Shaping a minibinder against a ubiquinol-cytochrome c chaperone domain

The starting design is a 63-residue minibinder whose three helices lie against a mostly helical face of a ubiquinol-cytochrome c chaperone domain-containing protein from Candidatus Pelagibacteraceae. All structures and binding outcomes here are computational predictions, not measurements.

Target: MNIENLYNKTLKDSRNPNIFKNYLSDDLSNKLLLFLIFLSKIFNNMSRNDKNYQIFFDYIFNRIETDLRELGYGDMSVNKKMKIIVTKFYSILIDFKKYSNLTTIQKTDILMKYFSKIEKKDDFIEFLNKYFAVDNVEYNDI

Starting binder: MSEKKEKLKEILELAKLNPEQDKKYFKEDDNESSVSEEVVKVALELLGYSNEEIDKMLKEVLE

Predicted complex (target, then binder):
Amino acid sequence: MNIENLYNKTLKDSRNPNIFKNYLSDDLSNKLLLFLIFLSKIFNNMSRNDKNYQIFFDYIFNRIETDLRELGYGDMSVNKKMKIIVTKFYSILIDFKKYSNLTTIQKTDILMKYFSKIEKKDDFIEFLNKYFAVDNVEYNDI
Amino acid sequence: MSEKKEKLKEILELAKLNPEQDKKYFKEDDNESSVSEEVVKVALELLGYSNEEIDKMLKEVLE
């Protein structure tokens, strides 16, 4: 598994301008949440006993912390933000477990937990359905 | 209720799988044998509990 490439690909996918043009407000919170949701697809398709699970988990949050510091946040602010981010990711992992098996109503309810405003909700859900239907190509390339 | 407590238990299990992040961001004291109280508090805030409810539930969940 090339974890750096997997991270960078997932980040690029979560920054797709069409998402922020059509569905979500273009702000850091929504970008981070979408990134975490896309990451959850990868982790929910891995066995929790896979040693790469913990290695990739640690890599992701070290990179997120570094990015926050590069934005100029101080040490105490970064630590507080990381507490919230890690815990949100736990919640996302649970909510998006077996996403493809959820009804449209269930998908809507879950998405409204994380995103206070979603434009064109049915279209956004269809976009996410397509994203989650794709096999984890990067994972299979290992 | 029961469903929120079940989600909280699952969050705690995920935190145990990732001890390096727990130690790095949530460690306040030597509570190393159990999930950090701060992880539980943040999770309960995300689940919508008030600060008063959180204080009561922390005493019940963390034993």

Binder helix 1 leans on target Y90, L93 and I94, helix 2 spans target F57 to V86, and helix 3 covers target K83 to K88. Replacements are always in the binder. Each variant is compared with the baseline, the best design up to that point.

1. Q: Binder E10 touches target I94, A15 touches target Y90, and Y25 meets target M82 and V86 while hydrogen-bonding to E65. What does E10Y+A15M+Y25K do? A: It scores below the baseline, with no reliable placement on the target. Losing the ring at 25 may matter, but the three effects cannot be separated.

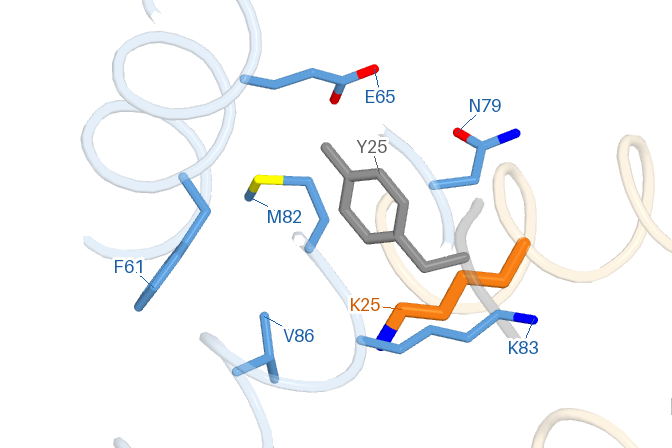
Y25K near target E65, M82 and V86, with the old side chain gray, the new one orange and target residues blue. Each close-up shows one of several predicted models, with close polar atoms joined by dashes; the description keeps to bonds found in a majority of the models.

2. Q: Binder V39 and A43 only graze target T87. How does V39I+A43Y fare? A: It is more likely to bind, by the model, and becomes the baseline. I39 reaches target Y90, and Y43 lies against target T87 and S91. The larger side chains probably fill spare room beside helix 3.

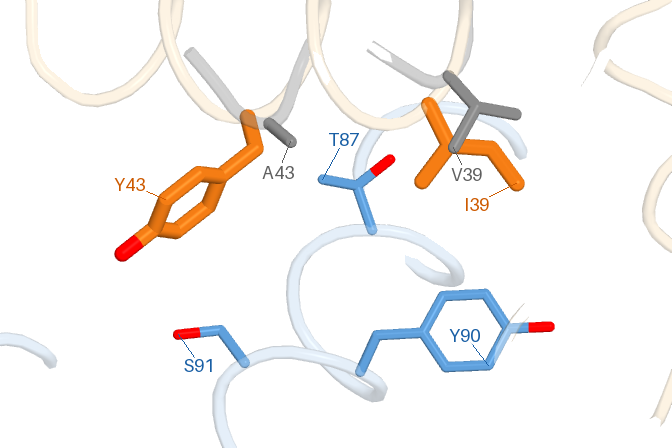
A43Y and V39I with target T87, Y90 and S91.

3. Q: Binder A15 touches target Y90, Y43 meets target T87 and S91, and L46 contacts target I84, T87 and K88. What follows from A15T+Y43F+L46K? A: The variant scores far below the baseline and has no dependable pose. A lysine near target K88 could be repelled, though either other replacement may contribute.

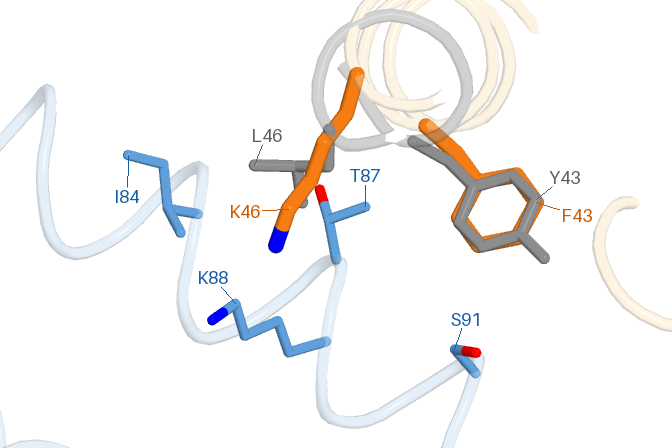
L46K and Y43F with target I84, T87, K88 and S91.

4. Q: Binder N18 touches target F57 and hydrogen-bonds to Y90, while Y43 rests on target T87 and S91. What about N18L+Y43Q? A: By the model, binding is far less likely, and the placement is uncertain. Leucine cannot make that hydrogen bond and glutamine lacks a ring, so either may cost contact.

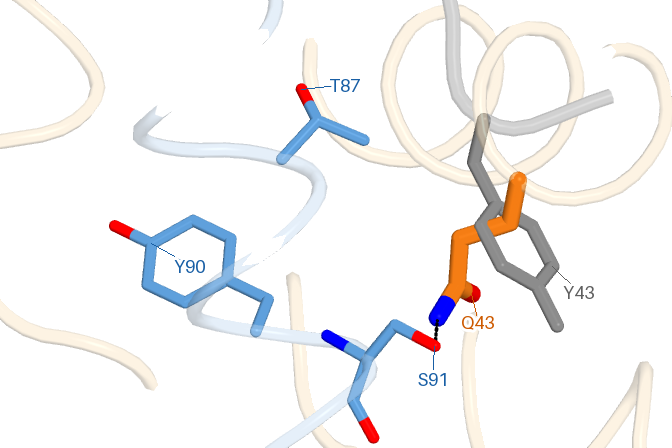
Y43Q with target T87, Y90 and S91.

5. Q: Binder F26 sits against target K83 and V86, and L46 against target I84, T87 and K88. Where does F26Y+L46I land? A: It scores above the baseline and replaces it. Both positions keep their partners, and Y26 adds hydrogen bonds to target T87. These may help, as may a new salt bridge from binder D29 to target K83, but neither replacement is tested alone.

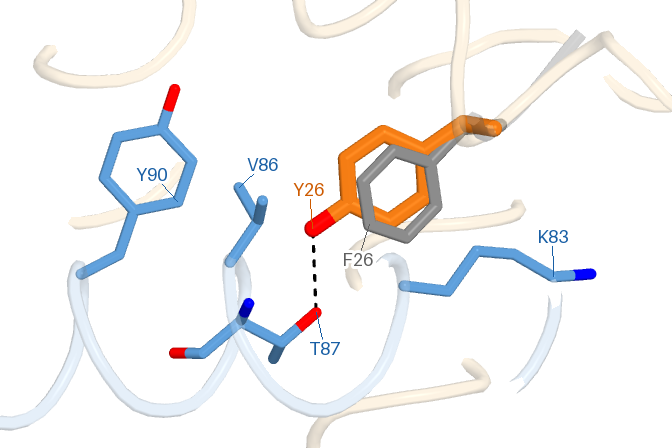
F26Y with target K83, V86, T87 and Y90.

6. Q: Binder L14 nestles among target R48, Y90, L93 and I94, and L17 touches target R48 and Y53. What does L14F+L17F bring? A: The model finds it less likely to bind. Each phenylalanine contacts only target R48, suggesting that a rigid ring fits poorly in the hydrophobic patch L14 occupies.

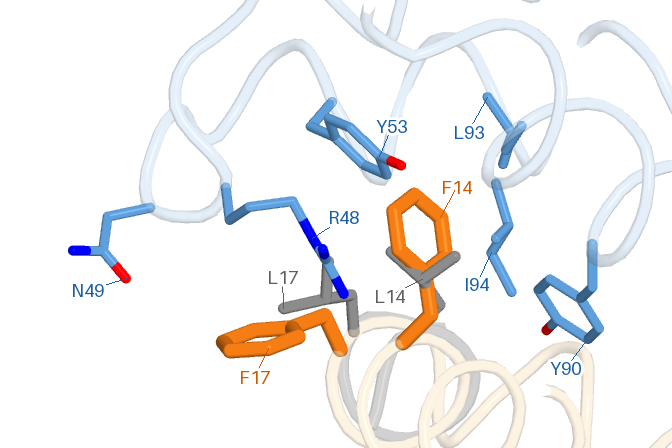
L14F and L17F near target R48, Y53, Y90, L93 and I94.

7. Q: Binder E10 touches target I94, and Y43 touches target T87. How does E10S+Y43R compare? A: It scores far below the baseline, without a trustworthy pose. Serine may be too short to reach I94, and arginine may be unwelcome on this lysine-rich target helix.

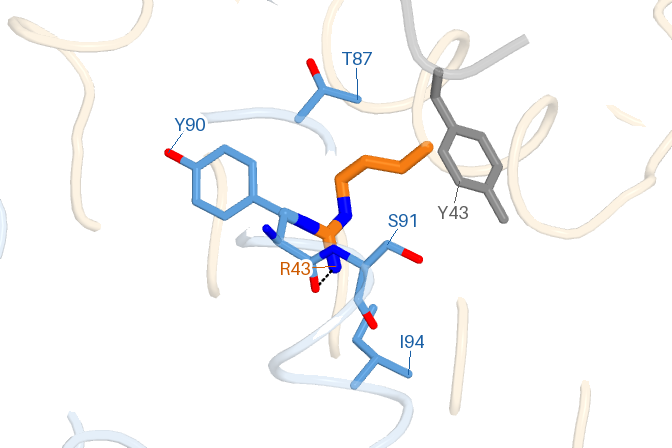
Y43R with target T87, Y90, S91 and I94.

8. Q: Binder E10 meets target I94, Q21 touches target F57 and D58 and hydrogen-bonds to N62, and Y25 contacts target F61, E65, M82 and V86. What happens with E10V+Q21Y+Y25Q? A: Binding is much less likely, by the model, and no clear pose emerges. Disturbing two well-connected residues of helix 2 is a plausible cause.

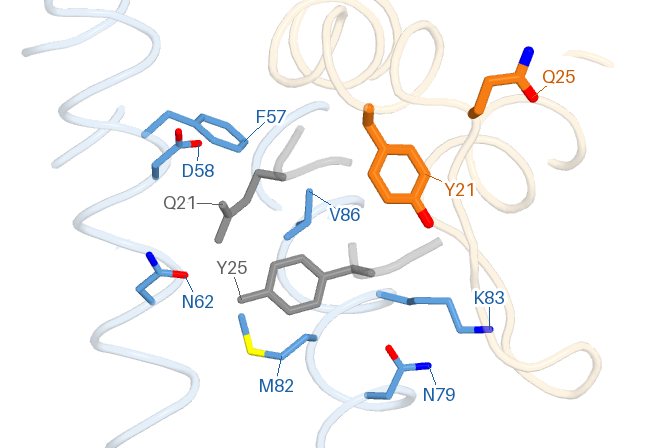
Y25Q and Q21Y, laid onto the baseline's pose, near target F57, D58, N62, M82 and V86.

9. Q: Binder L8 has no steady target contact, and E28, in a loop, touches target N79. What does L8A+E28T do? A: It scores above the baseline and is carried forward. Neither new residue holds a steady contact, and binder D29 loses its salt bridge to target K83. The contacts do not explain this gain.

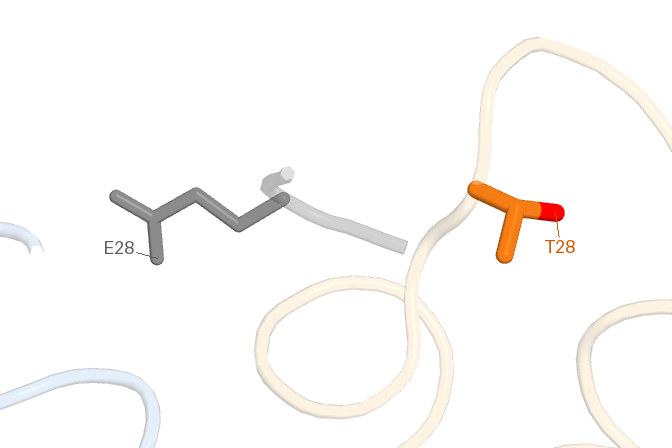
E28T, with the old binder laid onto the new pose and no target residue close enough to draw.

10. Q: Binder L14 contacts target Y90, L93 and I94, while Y26 lies against target K83 and V86 and hydrogen-bonds to K83 and T87. How does L14R+Y26F fare? A: It is less likely to bind, by the model. R14 hydrogen-bonds to target N44 but loses I94 and brings positive charge near R48. F26 keeps its packing without the hydrogen bonds. Charge repulsion or the lost contacts could be responsible.

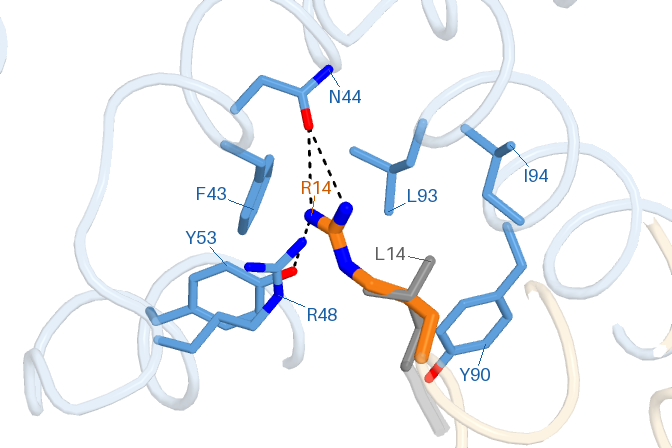
L14R near target N44, R48, Y90, L93 and I94.

11. Q: Binder L14 meets target Y90, L93 and I94, N31 has no steady partner, and V42 touches target K83, I84 and T87. What comes of L14R+N31D+V42E? A: The score falls far below the baseline's, and the model cannot settle on a placement. Putting charges at two hydrophobic contacts is probably costly.

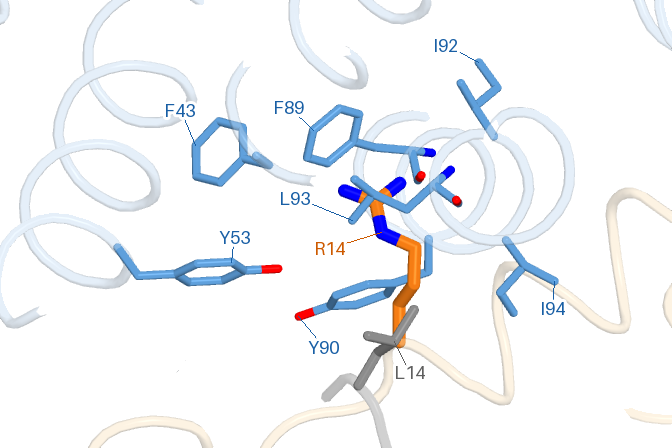
L14R, laid onto the baseline's pose, near target Y90, L93 and I94.

12. Q: Binder K7 touches target S91 and I94, hydrogen-bonds to S91 and forms a salt bridge with D95, close to the like charge of K113. L14 covers target Y90, L93 and I94. What about K7V+L14R? A: By the model, it is far less likely to bind, and its pose is unresolved. Valine cannot make lysine's polar contacts, which may compound the loss of leucine.

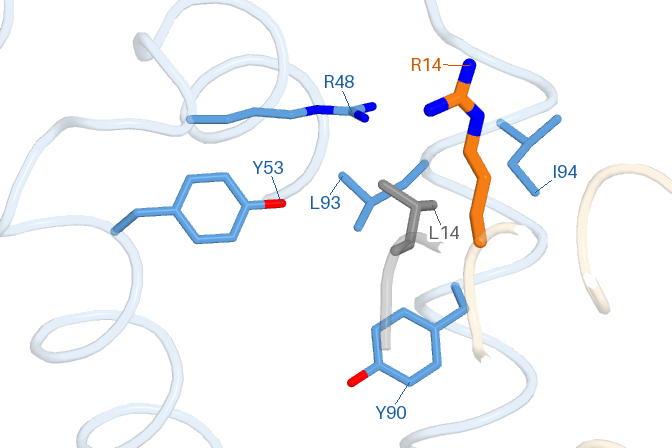
L14R, laid onto the baseline's pose, near target R48, Y90, L93 and I94.

13. Q: Binder I11 touches target Y90 and I94, Y26 meets target K83, V86 and T87, and V42 contacts target K83, I84 and T87. Where does I11L+Y26M+V42Q land? A: Far below the baseline in score. L11 keeps both partners, but M26 holds only target K83, which Q42 merely brushes. Thinner coverage from target K83 to T87 is the likely weakness.

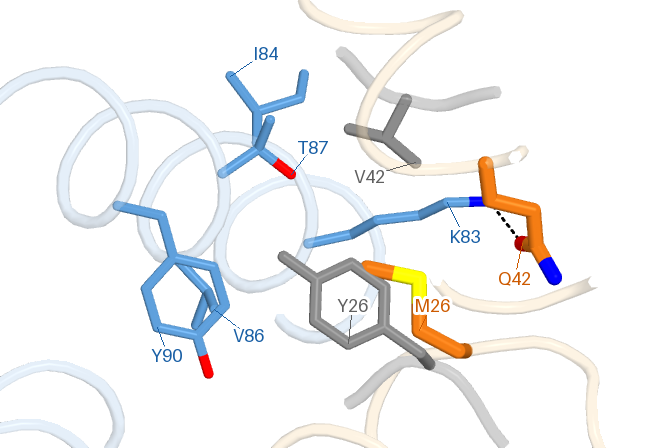
Y26M and V42Q with target K83, I84, V86, T87 and Y90.

14. Q: Binder L17 touches target R48 and Y53, D22 hydrogen-bonds to target Y90, and Y26 meets target K83, V86 and T87. What does L17I+D22L+Y26F do? A: The model makes it more likely to bind, so it becomes the baseline. I17 keeps target R48, F26 keeps K83 and V86, and L22 settles against target F57 and V86. Leucine probably suits these hydrophobic neighbors better than a charged aspartate. The hydrogen bonds at 22 and 26 appear dispensable in this combination.

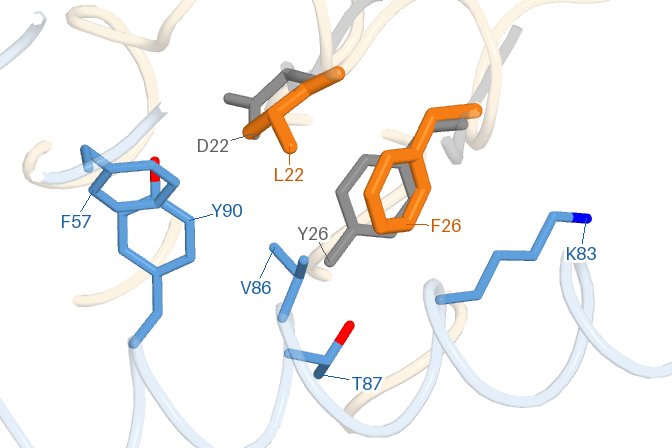
Y26F and D22L with target F57, K83, V86, T87 and Y90.

15. Q: Binder I11 touches target I94, and L14 contacts target R48, Y90, L93 and I94. How does I11L+L14R compare? A: It scores far below the baseline. L11 adds target Y90, but R14 again gives up I94 and sits near R48, despite a hydrogen bond to N44. Every variant carrying L14R loses ground, which points to the arginine without isolating it.

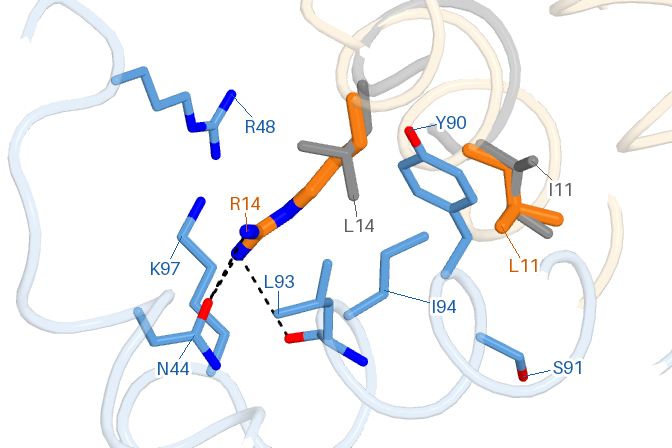
L14R and I11L near target N44, R48, Y90, L93 and I94.

16. Q: Binder K7 engages target S91, I94 and D95, while N31 has no steady contact. What follows from K7V+N31D? A: Binding becomes far less likely, by the model. V7 only skims target I94, and D31 finds no steady partner. The lost hydrogen bond and salt bridge probably outweigh any relief from repulsion by target K113.

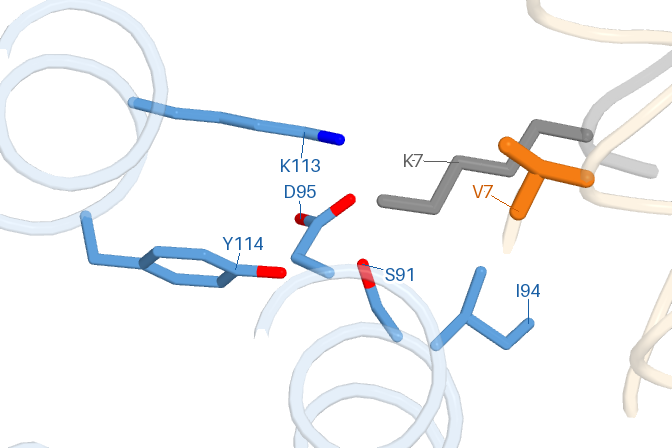
K7V with target S91, I94, D95, K113 and Y114.

The best design is variant 14, which carries L8A+L17I+D22L+E28T+V39I+A43Y+L46I. It scores far above the start, and its predicted interface is confident.

Final binder: MSEKKEKAKEILELAKINPEQLKKYFKTDDNESSVSEEIVKVYLEILGYSNEEIDKMLKEVLE

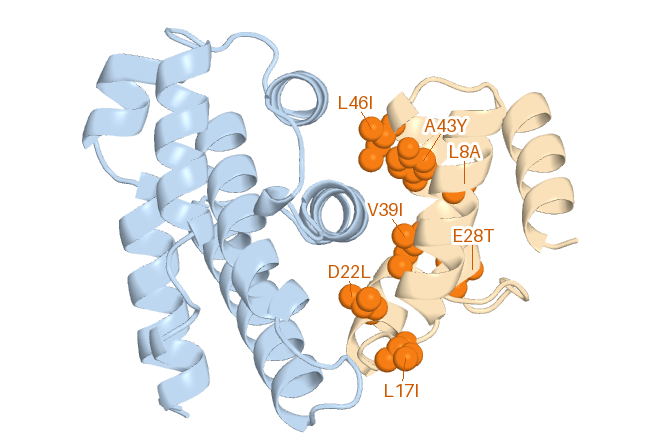
The final complex, target pale blue and binder pale orange, with side chains that differ from the start as orange spheres.

What does this target want? The predictions favor hydrophobic coverage with polar anchors at the edges. On helix 1, they favor leucine at binder 14 against target Y90, L93 and I94, and lysine at 7 for target S91 and D95. On helix 2, they favor leucine at 22 against target F57 and V86, tyrosine at 25 for target E65 and M82, and an aromatic ring at 26 over target K83 and V86. Binder Q21 and K24 add polar links to target N62 and E65. On helix 3, branched hydrophobic residues at 39, 42 and 46 surround target T87. Tyrosine is preferred at binder 43, though it has no steady contact in the final pose.

The predictions disfavor arginine or phenylalanine at binder 14, valine at 7, loss of the ring at 25 or 26, and polar or charged residues at 42 and 46. Because the replacements come in groups, each of these preferences is an inference.